The target is a DUF3791 domain-containing protein from Eubacteriales.

Target sequence: MRKDAKQYMLSVVETIIKKYNLSEIESYRLVKYSFLYDSLVKFPDETFHDDIETNADIIYGDYISENLLKM

Starting nanobody, numbered sequentially along the chain: EVQLVESGGGVVQPGGSLRLSCVASRIDVSSSIMAWYRQTPGNQRDWLATIYGKDRLPYADSVKGRFTVSRDNAKNTVYLQMNSLRPEDTALYYCRDKRGNYWGQGTLVTVSS

Folding the sequences together gives this model.
């Protein structure tokens, strides 16, 4: 992964930590195994202009939905 | 195989309106993250708008208030309503499924007097 794409990913991780009060480890894992990781690998230039908070919200929303189904 | 097919592009005068369509196959737009981008020659595709969930419709500042994203789940179609078009809106417009990272072929919009 390009260095700038990794920095974008970490900004999304930080937003999840701050907005949803998840641990750093858990937030990093959510982003690493999300659609966003593949997007940053394949289409970094397009992905940099995507809204960071929107991506964080989608990733967290997916996490909540998955946990409810497992409960 | 997932396919996204954009249509509705054309030539319009400044101040005019167009509605673009993106018909999806083999994915369900109601549960996907659908987005619109545009591209001018020599540049990357720029994000314009995203639709996901019921109420989350973020827009880029350059199009906020002029463009509206909607969808029709029965037709598995996403729309981009473009109003108050300007010459700088001239571009190739793409829809994208962000969950699967699929892109359409694009539809050309030309805004010229």
């Amino acid at each position: 992964m390009r260095k700038d794409a990794k920095q974008y990913m970490l900004s999304v991780v930080e937003t999840i930590i701050k907005k949803y009060n998840l641990s750093e480890i858990e937030s990093y894992r959510l982003v690493k195994y999300s659609f966003l990781y593949d997007s940053l690998v394949k289409f970094p230039d397009e992905t940099f202009h995507d809204d960071i908070e929107t991506n964080a919200d989608i990733i967290y929303g997916d996490y909540i939905s998955e946990n409810l189904l497992k409960m | 195989e997932v396919q996204l097919v954009e249509s509705g592009g054309g030539v319009v005068q400044p101040g005019g309106s167009l509605r673009l369509s993106c018909v999806a196959s083999r994915i369900d737009v109601s549960s996907s993250i659908m987005a619109w981008y545009r591209q001018t020659p020599g540049n990357q595709r720029d994000w314009l708008a995203t639709i996901y969930g019921k109420d989350r419709l973020p827009y880029a500042d350059s199009v906020k208030g002029r463009f509206t994203v909607s969808r029709d789940n029965a037709k598995n179609t996403v729309y981009l309503q473009m109003n108050s078009l300007r010459p700088e809106d001239t571009a190739l417009y793409y829809c994208r499924d962000k969950r699967g990272n699929y892109w359409g072929q694009g539809t050309l919009v030309t805004v010229s007097s």

All structures and outcomes here are computed predictions, and none has been confirmed by experiment.

## Trial 1: R96N

The binder's R96, in CDR3, forms a salt bridge with target D50 and a hydrogen bond with target S39. Carrying R96N, the binder is predicted to interact more weakly than its parent, the starting design. The variant has no reliable pose, but a short, neutral asparagine probably cannot replace arginine's reach and charge. R96 stays.

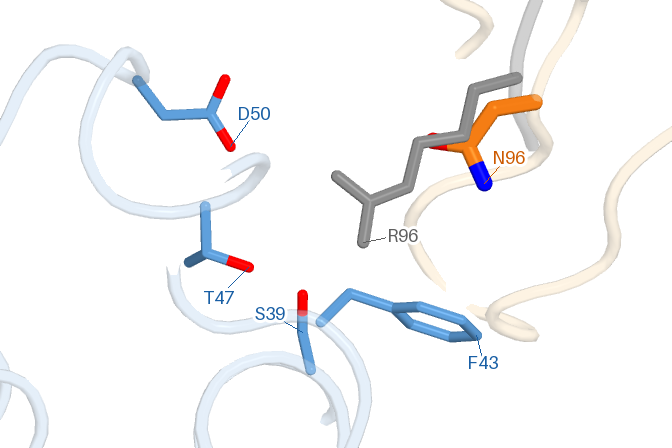
R96N near target S39, F43, T47 and D50, with the old side chain gray, the new one orange and target residues blue. The close-ups each come from a single predicted structure, whose polar contacts are dashed; the discussion ignores those that don't recur across predictions.

## Trial 2: R99F

Also in CDR3, the binder's R99 pairs with target D62. With R99F, binding is expected to decrease relative to the parent. No dependable pose emerges, though losing the salt bridge is a plausible cause, since phenylalanine offers a carboxylate no charged partner. The edit is dropped.

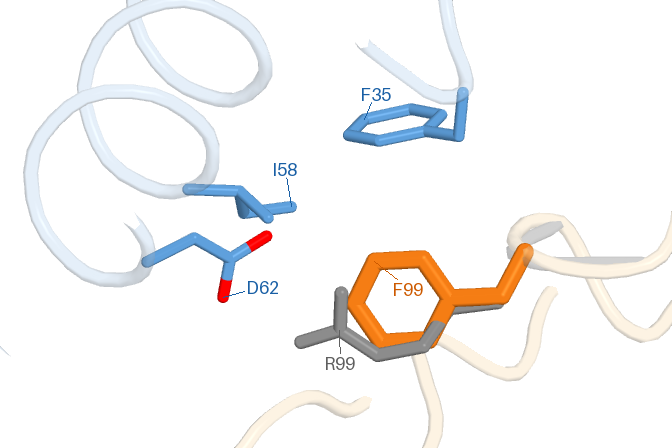
R99F laid onto the parent's pose, near target F35, I58 and D62.

## Trial 3: R56S and R96P

The binder's R56, in CDR2, bridges to target D57 while lying near the like-charged target K19. R96 engages target S39 and D50. After R56S and R96P, the modelled binder holds on far more loosely than the parent. Its placement is uncertain. Two salt bridges are forfeited and proline may distort CDR3, but these effects cannot be separated. Neither edit is kept.

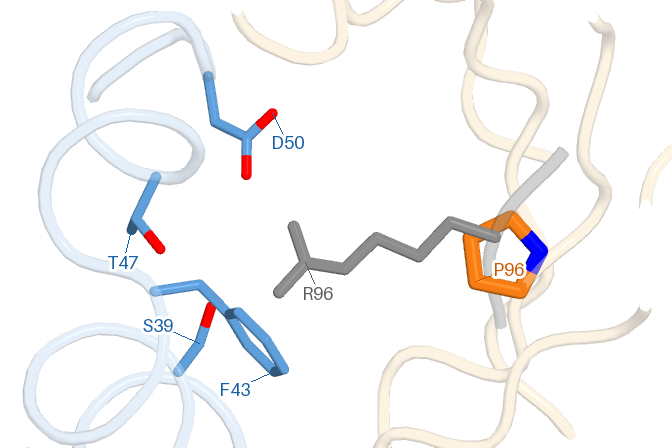
R96P near target S39, F43, T47 and D50.

## Trial 4: Y52W and N101Q

In the binder's CDR2, Y52 rests against target T54 and I58. In CDR3, N101 hydrogen-bonds to target D38 and leans on S39 and F43. Carrying Y52W and N101Q, the binder forms a stronger predicted interaction than the parent.

W52 now lies against target D57 and I58. Q101 hydrogen-bonds to target S39 and packs along S39, K42 and F43, while the binder's K98 gains contact with target F35. A broader ring and a longer amide may fit the target's helices more snugly, though neither can be credited alone. This variant becomes the parent.

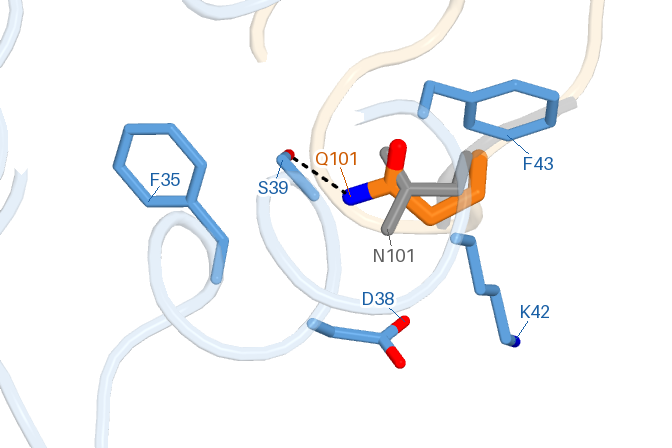
N101Q among target F35, D38, S39, K42 and F43.

## Trial 5: T50K

The binder's T50, in CDR2, only grazes target I58. With T50K, binding is expected to fall far below the parent's. There is no trustworthy pose to inspect, but a long, charged lysine may be hard to accommodate beside that hydrophobic side chain. T50 stays.

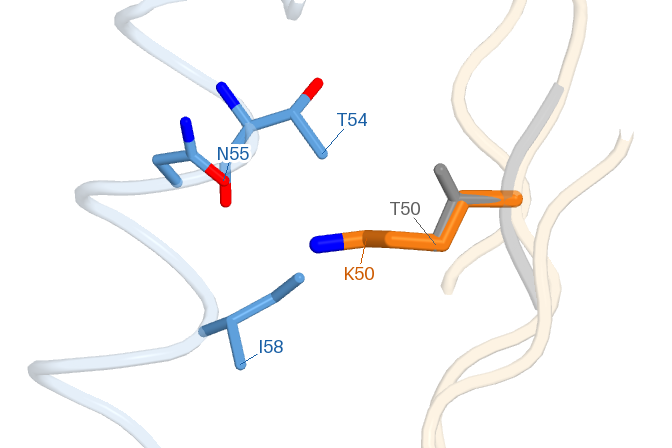
T50K laid onto the parent's pose, near target T54, N55 and I58.

## Trial 6: W52M and Q101H

The binder's W52 covers target D57 and I58, while Q101 hydrogen-bonds to target S39 and touches K42 and F43. After W52M and Q101H, the predicted grip is much looser than the parent's, and the pose is unresolved. Methionine lacks the broad ring, and histidine may miss glutamine's hydrogen-bond geometry. Either could be responsible, and both are discarded.

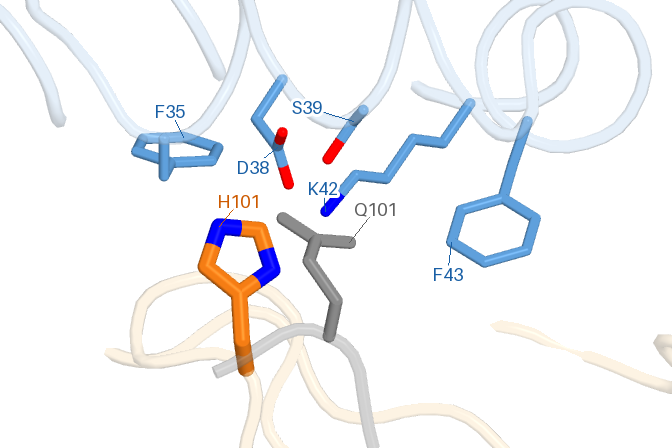
Q101H among target F35, D38, S39, K42 and F43.

## Trial 7: K54Y

The binder's K54 sits in CDR2 without any lasting target contact. Carrying K54Y, the binder has a predicted interaction that roughly matches the parent's. Tyrosine finds no steady partner either, which suggests this position contributes little to the interface. The parent keeps K54.

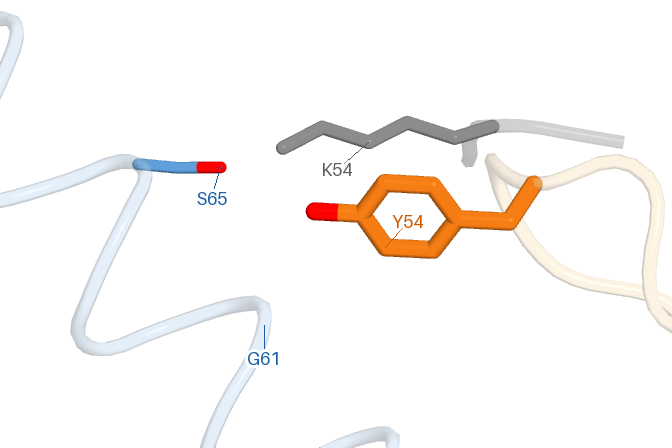
K54Y with target G61 and S65.

## Trial 8: R96A and R99G

The binder's R96 and R99 form salt bridges with target D50 and D62, respectively. With R96A and R99G, binding is expected to drop sharply from the parent's level. The variant cannot be placed with confidence. Neither replacement can pair with an aspartate, so CDR3 probably loses both anchors. The arginines stay.

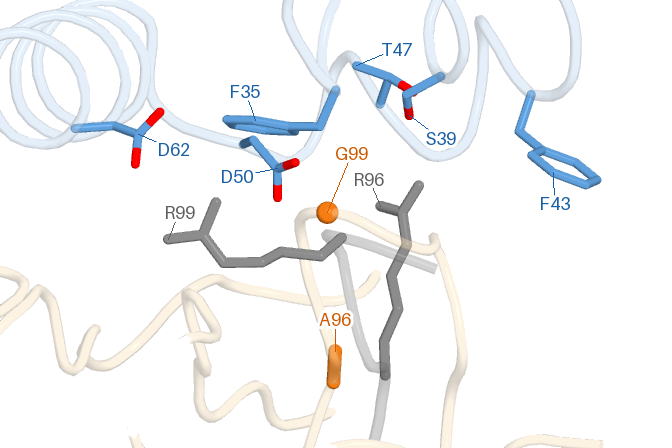
R96A and R99G near target F35, S39, F43, T47, D50 and D62.

## Trial 9: Q101R

The binder's Q101 hydrogen-bonds to target S39 and nestles against K42 and F43. After Q101R, the binder is predicted to hold on far more loosely than the parent. No convincing pose is found. Arginine may be too long for the site, and its charge could be repelled by target K42. Q101 stays.

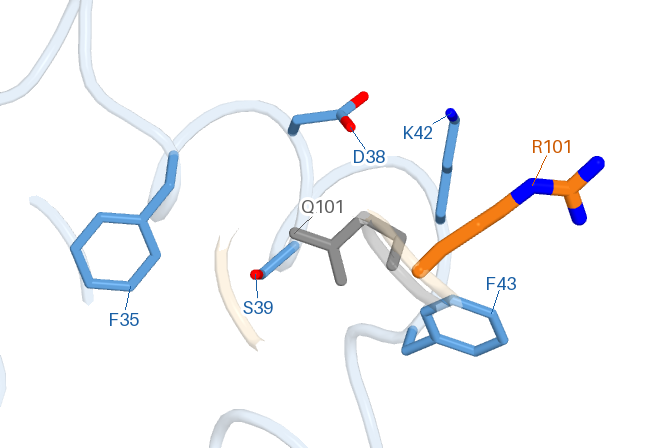
Q101R laid onto the parent's pose, near target F35, D38, S39, K42 and F43.

## Trial 10: P58D

The binder's P58, in CDR2, sits against target T54. Carrying P58D, the binder makes a stronger modelled interaction than the parent.

D58 keeps that contact and adds a hydrogen bond to T54, while the binder's W52 shifts from target D57 to T54. The new bond, or release from proline's rigidity, may outweigh the cost of placing a negative charge near target D51. This variant becomes the parent.

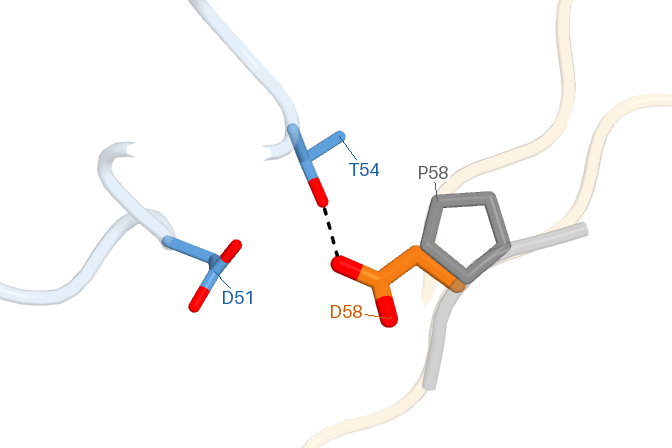
P58D beside target D51 and T54.

## Trial 11: W52E and R99N

The binder's W52 now lies over target T54 and I58, and R99 still pairs with target D62. With W52E and R99N, binding is expected to decrease steeply relative to the parent. The pose is uncertain. Putting an acid on a partly hydrophobic patch and removing a salt bridge could each be costly, so neither can be singled out. Both edits are dropped.

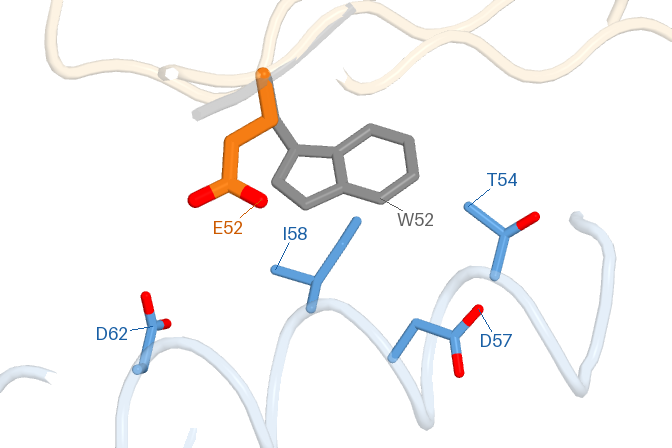
W52E laid onto the parent's pose, near target T54, D57, I58 and D62.

## Trial 12: K98M

In the binder's CDR3, K98 lies along target F35, forms a salt bridge with D50 and hydrogen-bonds to N55. After K98M, the predicted hold is far looser than the parent's.

M98 only brushes target F35, S39 and D50, and the binder's Q101 loses a hydrogen bond to the backbone of target F35. Methionine resembles lysine's hydrocarbon stem but lacks its charged tip, so that tip probably secures this part of the loop. K98 stays.

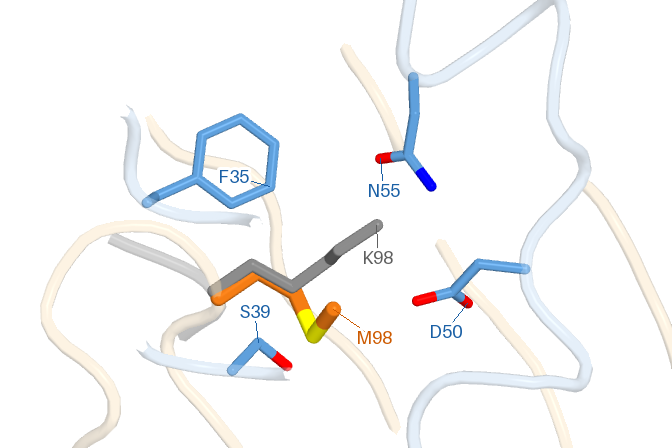
K98M among target F35, S39, D50 and N55.

## Trial 13: Q101R with D58 in place

In this parent, the binder's Q101 hydrogen-bonds to target S39 and the F35 backbone, and fits against D38, S39 and K42. Carrying Q101R, the binder has a much weaker predicted interaction than the parent. Again there is no reliable pose. The same result in two backgrounds suggests a local mismatch of size or charge, and the edit is dropped.

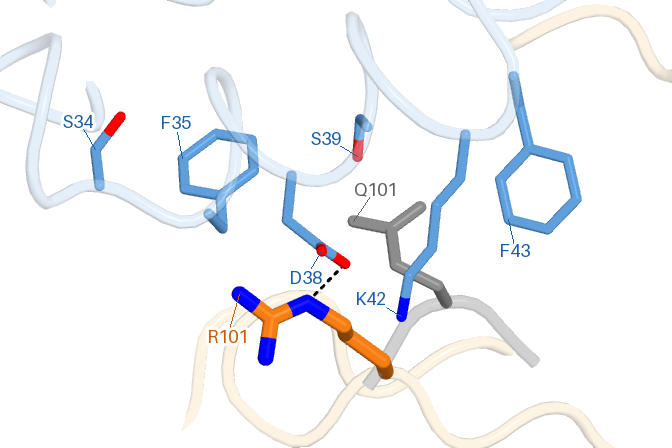
Q101R near target S34, F35, D38, S39, K42 and F43.

## Trial 14: R99P

The binder's R99 reaches from CDR3 to target D62. With R99P, binding is expected to fall well below the parent's, and the variant has no settled placement. Proline removes the salt bridge and may also bend the backbone next to the binder's K98, which could explain the size of the loss. R99 stays.

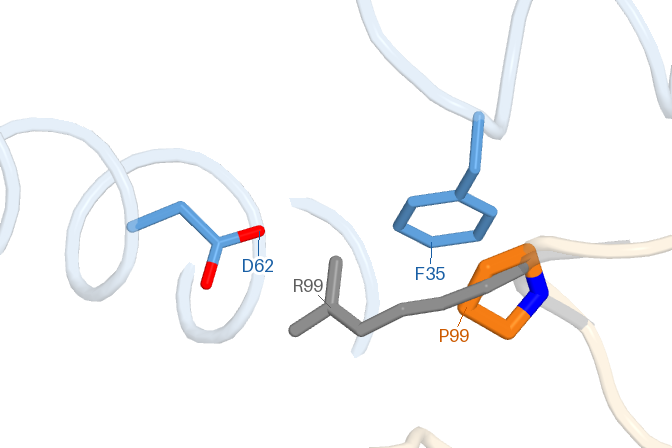
R99P near target F35 and D62.

## Trial 15: R96Y and R99Y

The binder's R96 engages target S39 and D50, and R99 engages target D62. After R96Y and R99Y, the modelled binder holds on more loosely than the parent.

Y96 meets target F43, while Y99 lies against target F35 and I58 and hydrogen-bonds to D62. The binder's Y37 switches its hydrogen bond from target D50 to the E46 backbone, and the binder's D58 loses its bond to target T54. The new aromatic contacts apparently do not make up for the lost salt bridges and the rearrangement. Neither edit is kept.

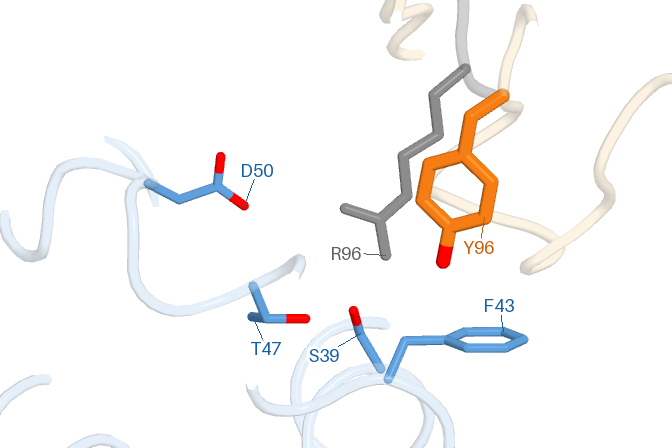
R96Y near target S39, F43, T47 and D50.

## Trial 16: D58N and R96I

The binder's D58 hydrogen-bonds to target T54 near the like-charged D51, and R96 contacts target S39 and D50. Carrying D58N and R96I, the binder is predicted to interact far more weakly than the parent, with no dependable pose. Earlier results make the loss of R96 the likelier cause, but the effect of D58N alone is unknown. Both edits are discarded.

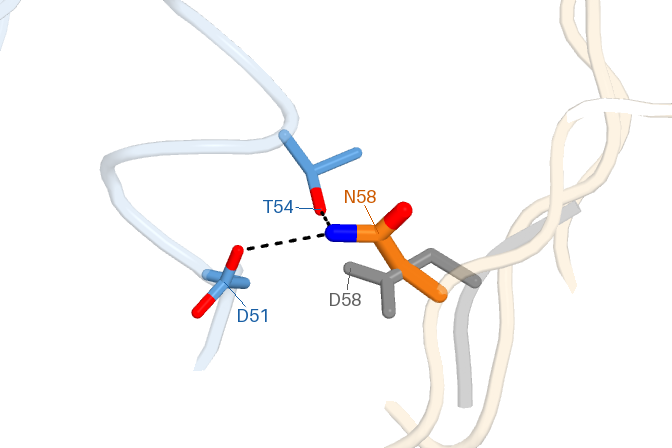
D58N beside target D51 and T54.

## Trial 17: D58K

The binder's D58 rests on target T54 and hydrogen-bonds to it, with target D51 close by. With D58K, binding is expected to increase relative to the parent.

K58 still packs against T54 but gives up the hydrogen bond, and it shows no salt bridge to D51. Relief from charge repulsion is the likely benefit. Since aspartate and lysine both improve on proline, a less constrained backbone may help too. The edit is kept.

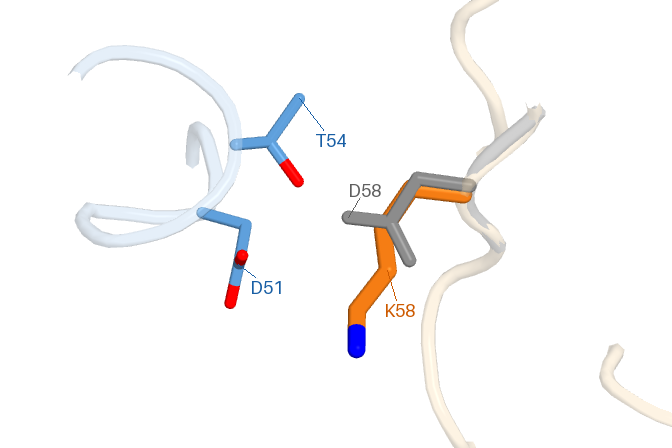
D58K beside target D51 and T54.

## What this target wants

The best design overall carries Y52W, P58K and N101Q. It is predicted to bind far better than the starting nanobody, with moderate confidence in the modelled interface.

Final sequence: EVQLVESGGGVVQPGGSLRLSCVASRIDVSSSIMAWYRQTPGNQRDWLATIWGKDRLKYADSVKGRFTVSRDNAKNTVYLQMNSLRPEDTALYYCRDKRGQYWGQGTLVTVSS

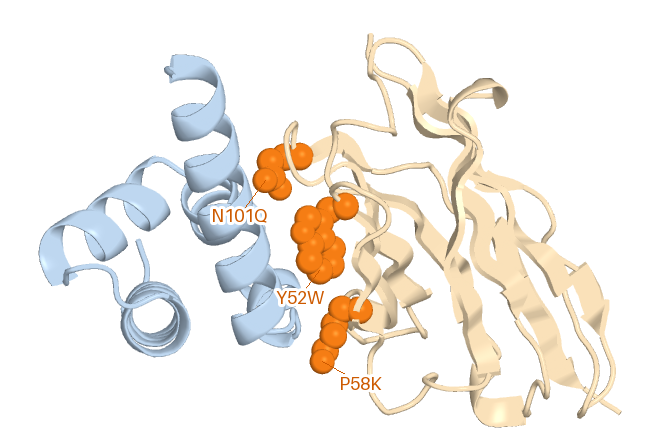
The final complex, with the target pale blue, the binder pale orange and side chains that differ from the start as orange spheres.

Above all, the predictions favor positive CDR3 side chains that reach the target's aspartates: R96 and K98 for target D50, and R99 for target D62. Every variant replacing any of them has weaker predicted binding.

They also favor a broad aromatic at binder position 52, over target T54 and I58, and a neutral, hydrogen-bonding glutamine at 101, beside target S39, although those two gains were only seen together. At binder position 58, near target D51, lysine does best of the residues tried. The binder's I33 covers target F35 and I58, and its framework residues Y37, Q44, R45, W47 and W103 meet the target between F43 and D51, but none of these was varied.

The predictions argue against neutralizing the CDR3 anchors, or adding positive charge at binder positions 50 and 101. The target's face is acidic, but a basic side chain seems to help only where it has room and a nearby acid.